# Mutating a nanobody against an Alcaligenes DUF3892 protein

The target was a small protein from the bacterium Alcaligenes that contains DUF3892, a domain of unknown function.

Target sequence: MAVSHHMPNDEGPNKNFMRWQMIEVAYVTKDMRRDPYERITHLGGAGWQRSQPDVVQQIEQGQEDYYILLDGIPAKLIVALSRFGAKYLKTELEVEEPHILLSLPSQAG

The binder was a nanobody of 115 residues, a single antibody domain whose framework carries three variable loops, CDR1, CDR2 and CDR3.

Starting design: QLQLVESGGGLVQAGGSMRLSCAASRNVRRDSAGWHRQAPGKQRELVAKIFGDSEDYADSVKGRFTISRDNTKNTVYLQMNSLKVEDTAVYYCAAVVFRENEYYWGQGTQVTVSS

Modelled complex:
Amino acid sequence: MAVSHHMPNDEGPNKNFMRWQMIEVAYVTKDMRRDPYERITHLGGAGWQRSQPDVVQQIEQGQEDYYILLDGIPAKLIVALSRFGAKYLKTELEVEEPHILLSLPSQAG
Amino acid sequence: QLQLVESGGGLVQAGGSMRLSCAASRNVRRDSAGWHRQAPGKQRELVAKIFGDSEDYADSVKGRFTISRDNTKNTVYLQMNSLKVEDTAVYYCAAVVFRENEYYWGQGTQVTVSS
């Protein structure tokens, strides 16, 4: 549960004006028949699962920070464009192919 | 608990520059940190955020504003160049705490851009 902090302006409780969240990705589901750039079908974590296109849309709308943990340190997910014009997800640490993201556990859906 | 304190606001002429500082009560290198602004009669909007080595900006400030972080000083900066009258607002430092997803705000600092 997020803990609200006092605001300097006396605008009262403004609990709905913004939702800025850091969301941990713990697993990805994969279709191994696809190219690595499109192989991830869904991403998920504690209490959530969402298709890769939906996560791309949320990142592009600027409201959410998705990340994975590498040795306890968060690495941000970003939207990249493949050579064929398809949008896909990778971490900020990968050059092109999302091999780190693809190494996450799978979850049977 | 995280405390954030903004400084550096004030009056500046259009076309001018200003740097805002946000002092954090502890290191925020693993958190998502940023700046929002609220102009009179408008909703508060995200201006810029920094998470890891990635920076994101609102379209209205892209190319003019730069967010940065100095982890040795627990400080997040917003460098504002080529200021316009429409940049007039109260600017708030904000952060989302890693893993806890707790959201913290500073008290805000007024920036007024005169023509």
């Amino acid at each position: 549960m997020a803990v609200s902090h006092h605001m300097p302006n006396d605008e009262g409780p403004n609990k709905n004006f913004m939702r800025w969240q850091m969301i941990e990705v713990a697993y990805v589901t994969k279709d191994m028949r696809r190219d690595p750039y499109e192989r991830i079908t869904h991403l998920g974590g504690a209490g959530w699962q969402r298709s890769q296109p939906d996560v791309v849309q949320q990142i592009e709308q600027g409201q959410e920070d998705y990340y994975i943990l590498l040795d306890g340190i968060p690495a941000k997910l970003i939207v990249a464009l493949s050579r064929f014009g398809a949008k896909y997800l990778k971490t900020e640490l990968e050059v092109e192919e999302p091999h780190i993201l693809l190494s996450l556990p799978s979850q049977a859906g | 608990q995280l405390q954030l304190v903004e400084s550096g606001g004030g009056l500046v002429q259009a076309g001018g520059s200003m740097r805002l500082s946000c002092a954090a009560s502890r290191n925020v290198r693993r958190d998502s940190a940023g700046w929002h602004r609220q102009a009179p009669g408008k909703q508060r909007e995200l201006v810029a955020k920094i998470f890891g080595d990635s920076e994101d900006y609102a379209d209205s400030v892209k190319g003019r504003f730069t967010i940065s972080r100095d982890n040795t000083k627990n400080t997040v900066y917003l460098q504002m160049n080529s200021l316009k009258v429409e940049d007039t607002a109260v600017y708030y430092c904000a952060a989302v705490v890693f893993r806890e997803n707790e959201y913290y705000w500073g008290q805000g600092t007024q920036v007024t851009v005169s023509s």

The site on the target combined strands and loops. The strands supplied residues such as Q21, M22, D65, Y67, L69, P74 and K76, and the loops added H6, F17, M18, R19, W20, G62, G72 and E92, among others. Nonpolar and aromatic side chains therefore shared the surface with charges of both signs.

Nothing was tested at the bench, so all structures and effects on binding are a model's predictions. Each variant was made from the best design so far and compared with it. All mutations were in the binder, and numbering is sequential along each chain rather than following an antibody scheme.

## Variant 1: R30->L

R30->L, in CDR1, ranked worse than the starting design. It exchanged a long, positively charged side chain for a shorter, hydrophobic one. Neither design could be placed reliably on the target, so there were no contacts to explain the difference. The starting design was retained.

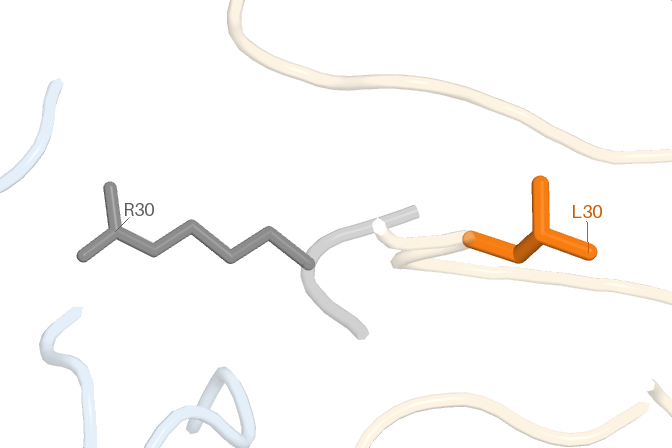
R30->L is shown with the old binder laid onto the new pose and no target residue near enough to draw; close-ups show old side chains in gray, new ones in orange and target residues in blue. In every panel, a dashed line is a polar contact in that particular model; some don't hold up in repeat predictions, and the text doesn't count them.

## Variant 2: S32->V

S32->V, also in CDR1, scored below the starting design and was dropped. Valine is branched, bulkier than serine and without its hydrogen-bonding hydroxyl. Any of these differences could have mattered, but the binding geometry was uncertain both before and after the mutation.

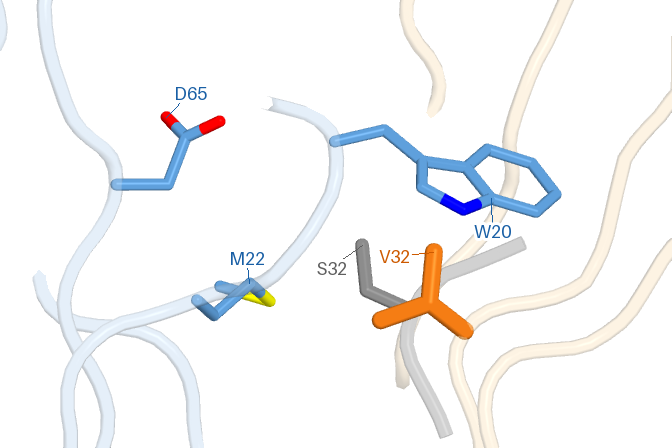
S32->V is shown with target residues W20, M22 and D65.

## Variant 3: D56->T

With D56->T in CDR2, predicted affinity was higher than for the starting design. The binder now took up a well-defined position, in which T56 just grazed target G62. So faint a contact hardly explained the gain. One possibility is that removing a negative charge helped near a stretch of the target that includes the acidic E64 and D65. This variant became the best design so far.

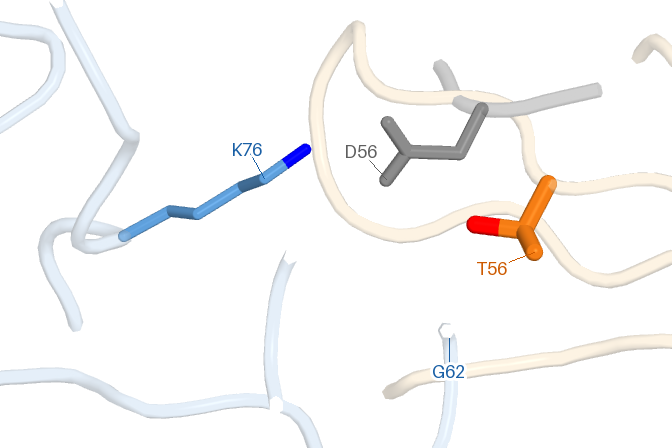
D56->T is shown with target residues G62 and K76.

## Variant 4: S32->V + N101->L

The pair S32->V + N101->L ranked far worse than the D56->T design. In that design, binder S32 hydrogen-bonded to target W20 and D65 and lay against W20 and M22. Binder N101, in CDR3, rested on target Q21 and hydrogen-bonded to the backbone of M22.

Neither replacement side chain can form hydrogen bonds, which may be why the variant had no dependable placement. The damage could not be divided between the mutations, although S32->V had already been unfavorable alone in the starting design. Neither was kept.

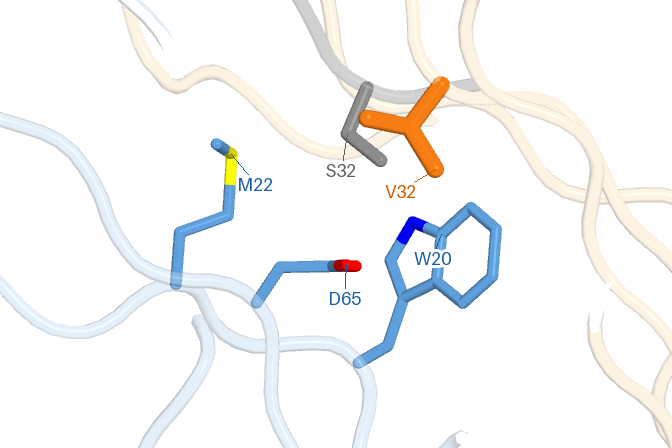
The S32->V mutation is shown beside target W20, M22 and D65.

## Variant 5: Y103->E

The predicted effect of Y103->E, in CDR3, was negative. The tyrosine had packed against target R19 and W20, and with glutamate the binder's position became uncertain. An acid might seem a natural partner for arginine, but a tyrosine ring offers a broad face to both arginine and tryptophan, and that packing was probably worth more. The D56->T design remained the best so far.

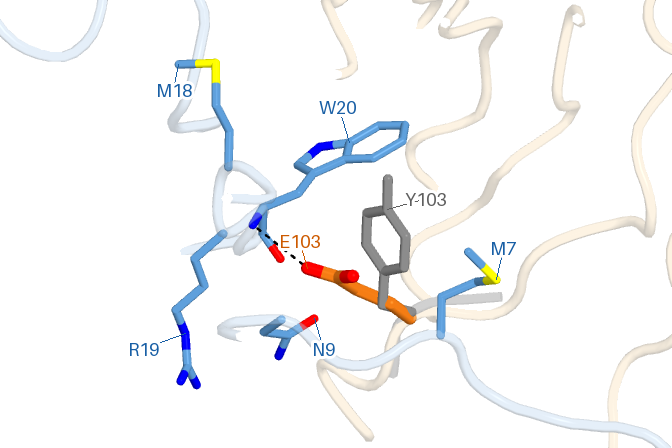
Y103->E is shown with target residues M7, N9, M18, R19 and W20.

## Variant 6: E55->P

E55->P, in CDR2, scored far above the best design so far. Neither the glutamate nor the proline made a lasting contact with the target, and the gains appeared nearby. Binder F51 now packed against target P74, while the backbone of binder S54 formed hydrogen bonds to target K76 and E92.

Proline restricts the backbone, so it may have held CDR2 in a shape that suited the site. Removing another negative charge may also have helped. Either way, a residue can influence an interface without touching the partner. E55->P was carried forward with D56->T.

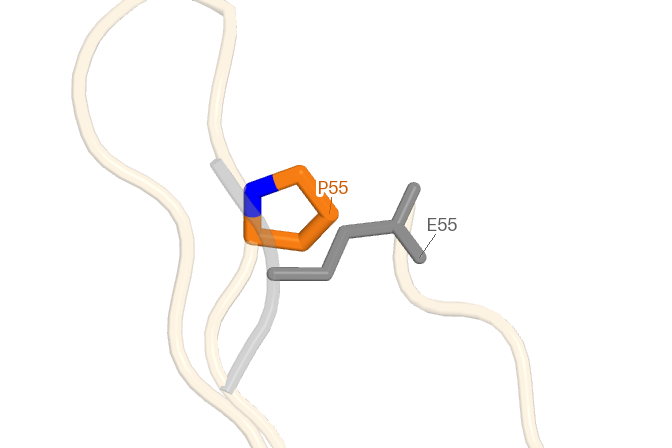
E55->P is shown with no target residue close enough to be drawn.

## Variant 7: R30->L

Made in the E55->P + D56->T design, R30->L gave a far lower predicted affinity and was discarded. Binder R30 had leaned on target P74, whereas the leucine variant could not be positioned with confidence. Leucine should also be able to pack against proline, so this contact did not explain the size of the drop.

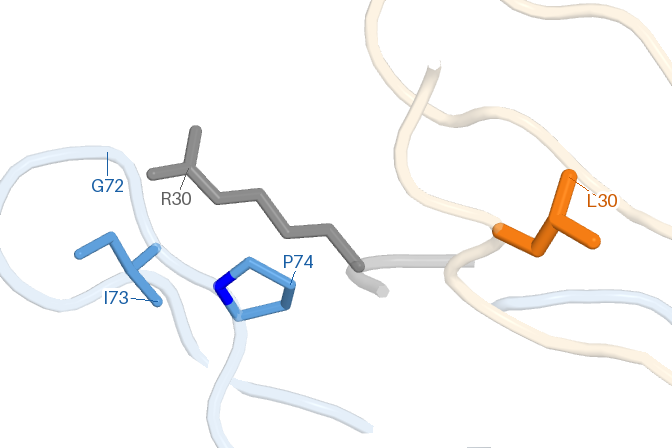
R30->L is shown with target G72, I73 and P74, with the variant laid onto the earlier design's pose.

## Variant 8: V96->L + E102->Q

The CDR3 mutations V96->L + E102->Q together scored far below the best design so far. Binder V96 had sat against target W20 and M22, while binder E102 had no consistent partner on the target. No reliable complex emerged for the variant.

Leucine may have been too long for the space that valine filled. However, the charge removed at position 102 could have mattered indirectly, and the two effects were not separated. Both mutations were left behind.

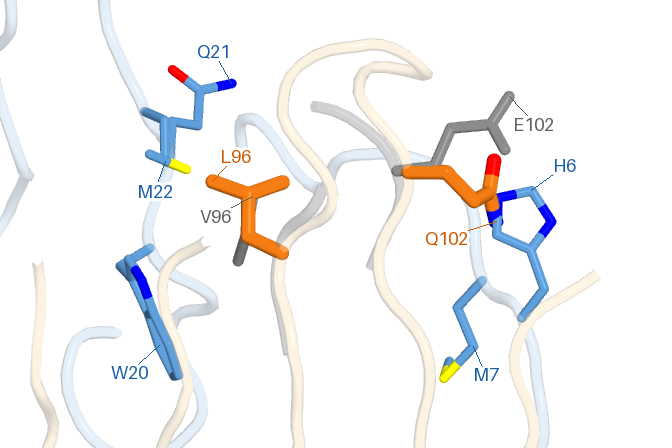
V96->L + E102->Q is shown on the earlier design's pose, with target H6, M7, W20, Q21 and M22.

## Variant 9: S32->H

S32->H had a strongly negative predicted effect and was not kept. The serine had fitted against target W20 and M22 while hydrogen-bonding to W20 and D65; with histidine, the binding arrangement was unresolved. Histidine can form hydrogen bonds too, so polarity alone was apparently not enough. Taken with the valine result, this suggested that the position needed a small side chain with a well-placed hydroxyl.

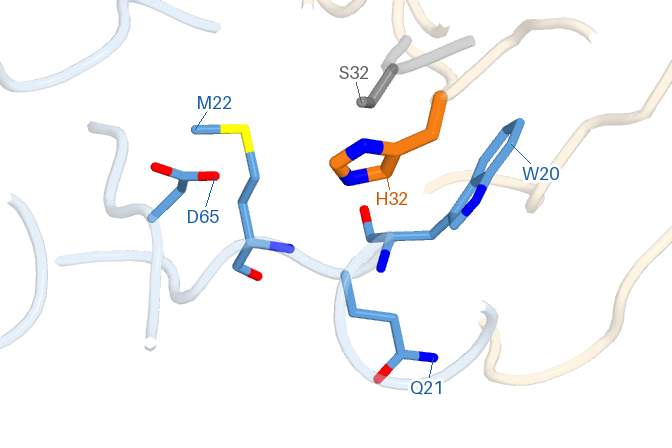
S32->H is shown with target residues W20, Q21, M22 and D65.

## Variant 10: D31->Y

D31->Y, in CDR1, ranked far worse than the best design so far. The aspartate had only brushed target M22, and the tyrosine found no stable contact. Elsewhere, binder S32 lost its hydrogen bond to target D65, binder R44 came away from target F17, and binder K49 no longer packed against target G62.

The large ring may have disturbed CDR1 and changed how the binder sat. A residue with little contact was thus not necessarily free to change, and D31 was retained.

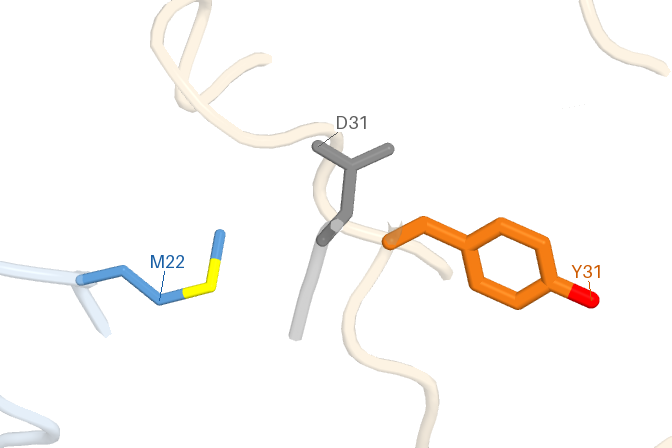
D31->Y is shown with target residue M22.

## Variant 11: G34->H + R99->D

Predicted affinity was lower with G34->H + R99->D. In CDR1, the histidine packed against target W20, which the glycine had scarcely reached. In CDR3, the backbone hydrogen bond from binder R99 to target Y67 gave way to a marginal contact from D99.

The binder shifted, and its Y103 gained a hydrogen bond to the backbone of target F17. However, binder S32 lost its hydrogen bonds to target W20 and D65, and binder L46 lost its packing on W20. Filling the space beside the tryptophan may have displaced better interactions, though neither mutation was tested alone. The pair was dropped.

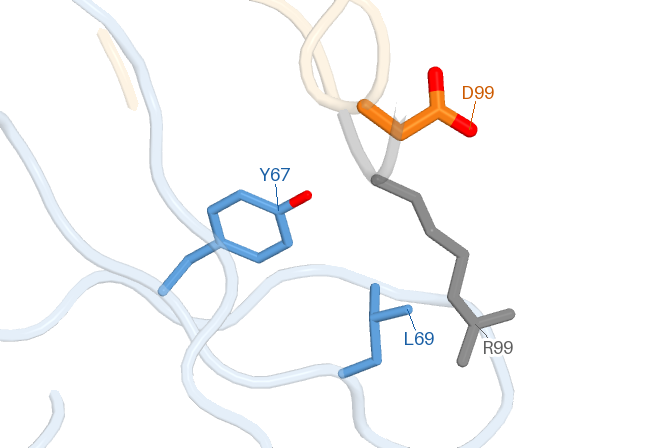
R99->D is shown with target residues Y67 and L69.

## Variant 12: A33->R

A33->R, in CDR1, scored below the best design so far. Like the alanine, the arginine made only glancing contact with target W20, but the binder moved. Its L46 gained packing on target G62, and its R99 gained a hydrogen bond to the backbone of target G72.

In exchange, binder S32 lost its packing on target M22, and binder F51 came off target Y67 and P74. The lost nonpolar contacts plausibly outweighed the gains, and the mutation was not carried forward.

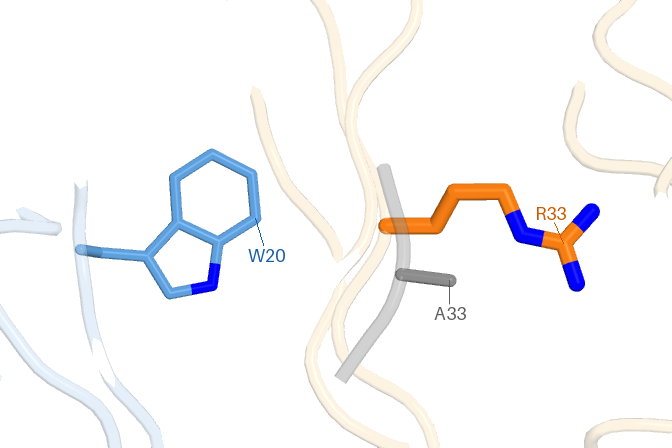
A33->R is shown with target residue W20.

## Variant 13: F98->R

For F98->R, in CDR3, predicted affinity was far lower. The phenylalanine had covered a hydrophobic patch formed by target M22, L69 and P74, and with arginine the model found no convincing placement. A charged group is costly to remove from water, and these nonpolar side chains offered no compensating partner, which probably accounted for the loss. Binder F98 stayed.

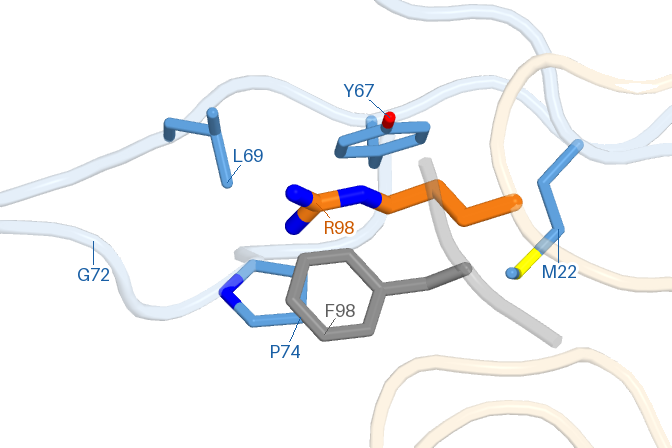
F98->R is shown with target residues M22, Y67, L69, G72 and P74.

## Variant 14: F51->V + Y103->Q

F51->V + Y103->Q ranked far worse and was set aside. Binder F51 had packed across target M22, D65, Y67, P74 and K76, with its backbone hydrogen-bonded to K76. Binder Y103 had lain against target R19 and W20.

Without these rings, the binder had no well-defined position. Valine probably could not span the surface that phenylalanine covered, and glutamine lacks tyrosine's broad face, but the share of each in the loss was unknown.

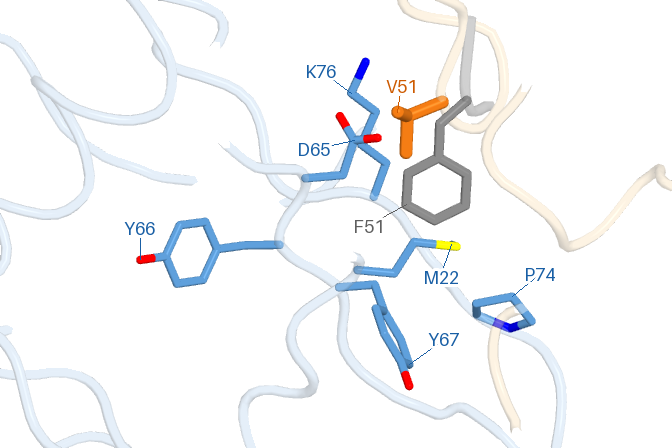
F51->V is shown on the earlier design's pose, with target M22, D65, Y66, Y67, P74 and K76.

## Variant 15: S32->V + V96->L

Combining S32->V + V96->L had a large negative predicted effect. Both original residues had packed against target W20 and M22, and the serine had also hydrogen-bonded to target W20 and D65. The variant's contacts could not be assigned reliably. Adding bulk at both positions while removing the hydroxyl may have crowded a close fit. The E55->P + D56->T design remained the best so far.

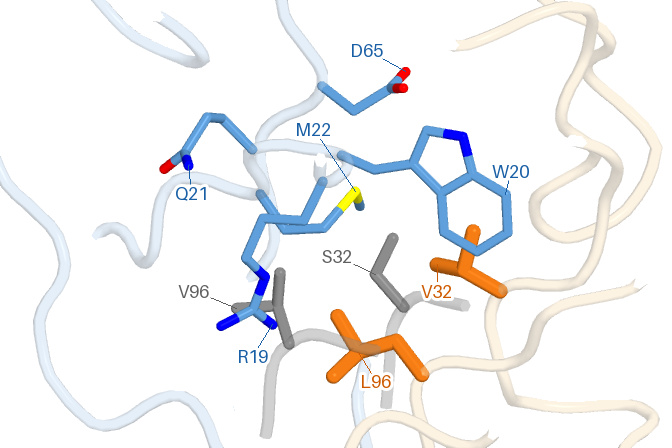
S32->V + V96->L is shown with target R19, W20, Q21, M22 and D65.

## Variant 16: R30->L + A33->V

R30->L + A33->V, both in CDR1, ranked better than the best design so far. Local contacts changed little: leucine lay against target P74 as arginine had, and valine, like alanine, only skimmed target W20. In the binder's framework, H36 gained a hydrogen bond to the backbone of target M18, and W105 gained packing on target H6. Binder R44 lost its packing on target F17, and binder R99 its backbone hydrogen bond to target Y67.

This variant differed from variant 7 only by A33->V, so valine was beneficial when L30 was present, perhaps by adjusting how the binder sat. Whether leucine added anything was unknown, because A33->V was never made alone. Both mutations were carried forward.

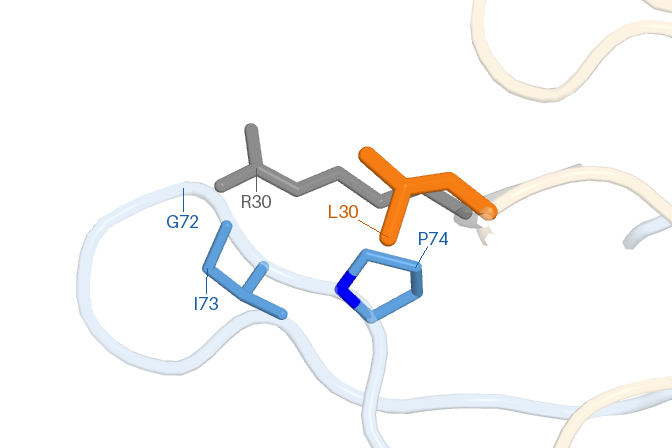
R30->L is shown with target residues G72, I73 and P74.

## Variant 17: S32->P + Y103->D

S32->P + Y103->D scored far below the design from variant 16, and the binder adopted a different pose. The proline still packed against target M22 but lacked the serine's packing on target W20 and its hydrogen bonds to W20 and D65. The aspartate formed a salt bridge with target R19 in place of the tyrosine's packing on R19 and W20.

Both positions thus gave up the tryptophan, and the new charge pair apparently could not compensate. Their separate effects were not resolved, and neither mutation was kept.

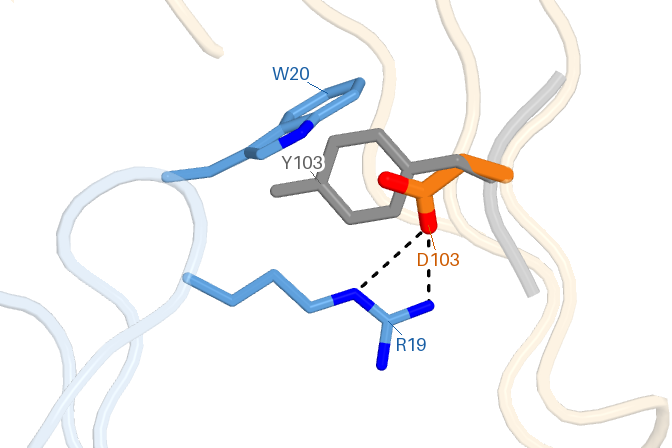
Y103->D is shown with target R19 and W20, with the old binder laid onto the new pose.

## The final design: R30->L + A33->V + E55->P + D56->T

The best design overall was variant 16. It ranked far better than the starting design, and its interface was predicted with confidence.

Final sequence: QLQLVESGGGLVQAGGSMRLSCAASRNVRLDSVGWHRQAPGKQRELVAKIFGDSPTYADSVKGRFTISRDNTKNTVYLQMNSLKVEDTAVYYCAAVVFRENEYYWGQGTQVTVSS

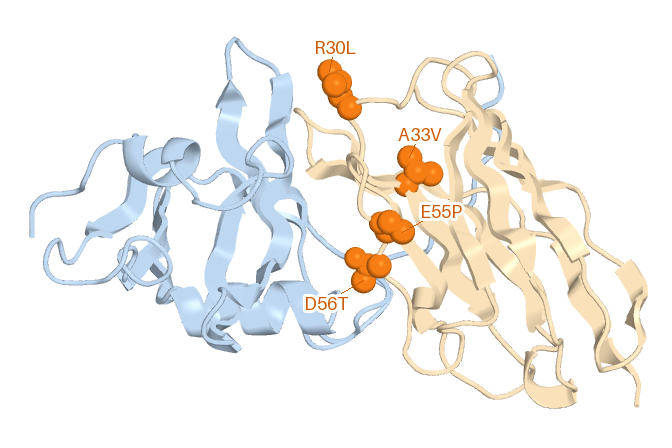
The whole final complex is shown with the target in pale blue, the binder in pale orange and the side chains that differ from the start as orange spheres.

## What this target wants from a binder

The predictions favored close packing around target W20 and M22. Binder S32 and V96 touched both, while binder H36, L46, K49, A94 and Y103 also surrounded the tryptophan. Position 32 did best as a small, hydrogen-bonding serine. Valine was the safer choice at 96, although leucine was only tried alongside other mutations.

Aromatic side chains carried much of the remaining modelled interface: binder F98 on target M22, Y67, L69 and P74, binder F51 on an overlapping patch extending to target K76, and binder Y103 on target R19 and W20. Polar contacts completed it, including a salt bridge from binder K49 to target D65, hydrogen bonds from binder S54 to target K76 and E92, and hydrogen bonds from binder H36 and N101 to the target backbone.

At the binder's supporting positions, the predictions favored proline at 55 and threonine at 56 over acidic residues, and leucine at 30 only when paired with valine at 33. They argued against enlarging position 32, putting bulky residues at 31 or 33 (and possibly 34), and trading the interface's aromatic rings for charges, even where a salt bridge was available.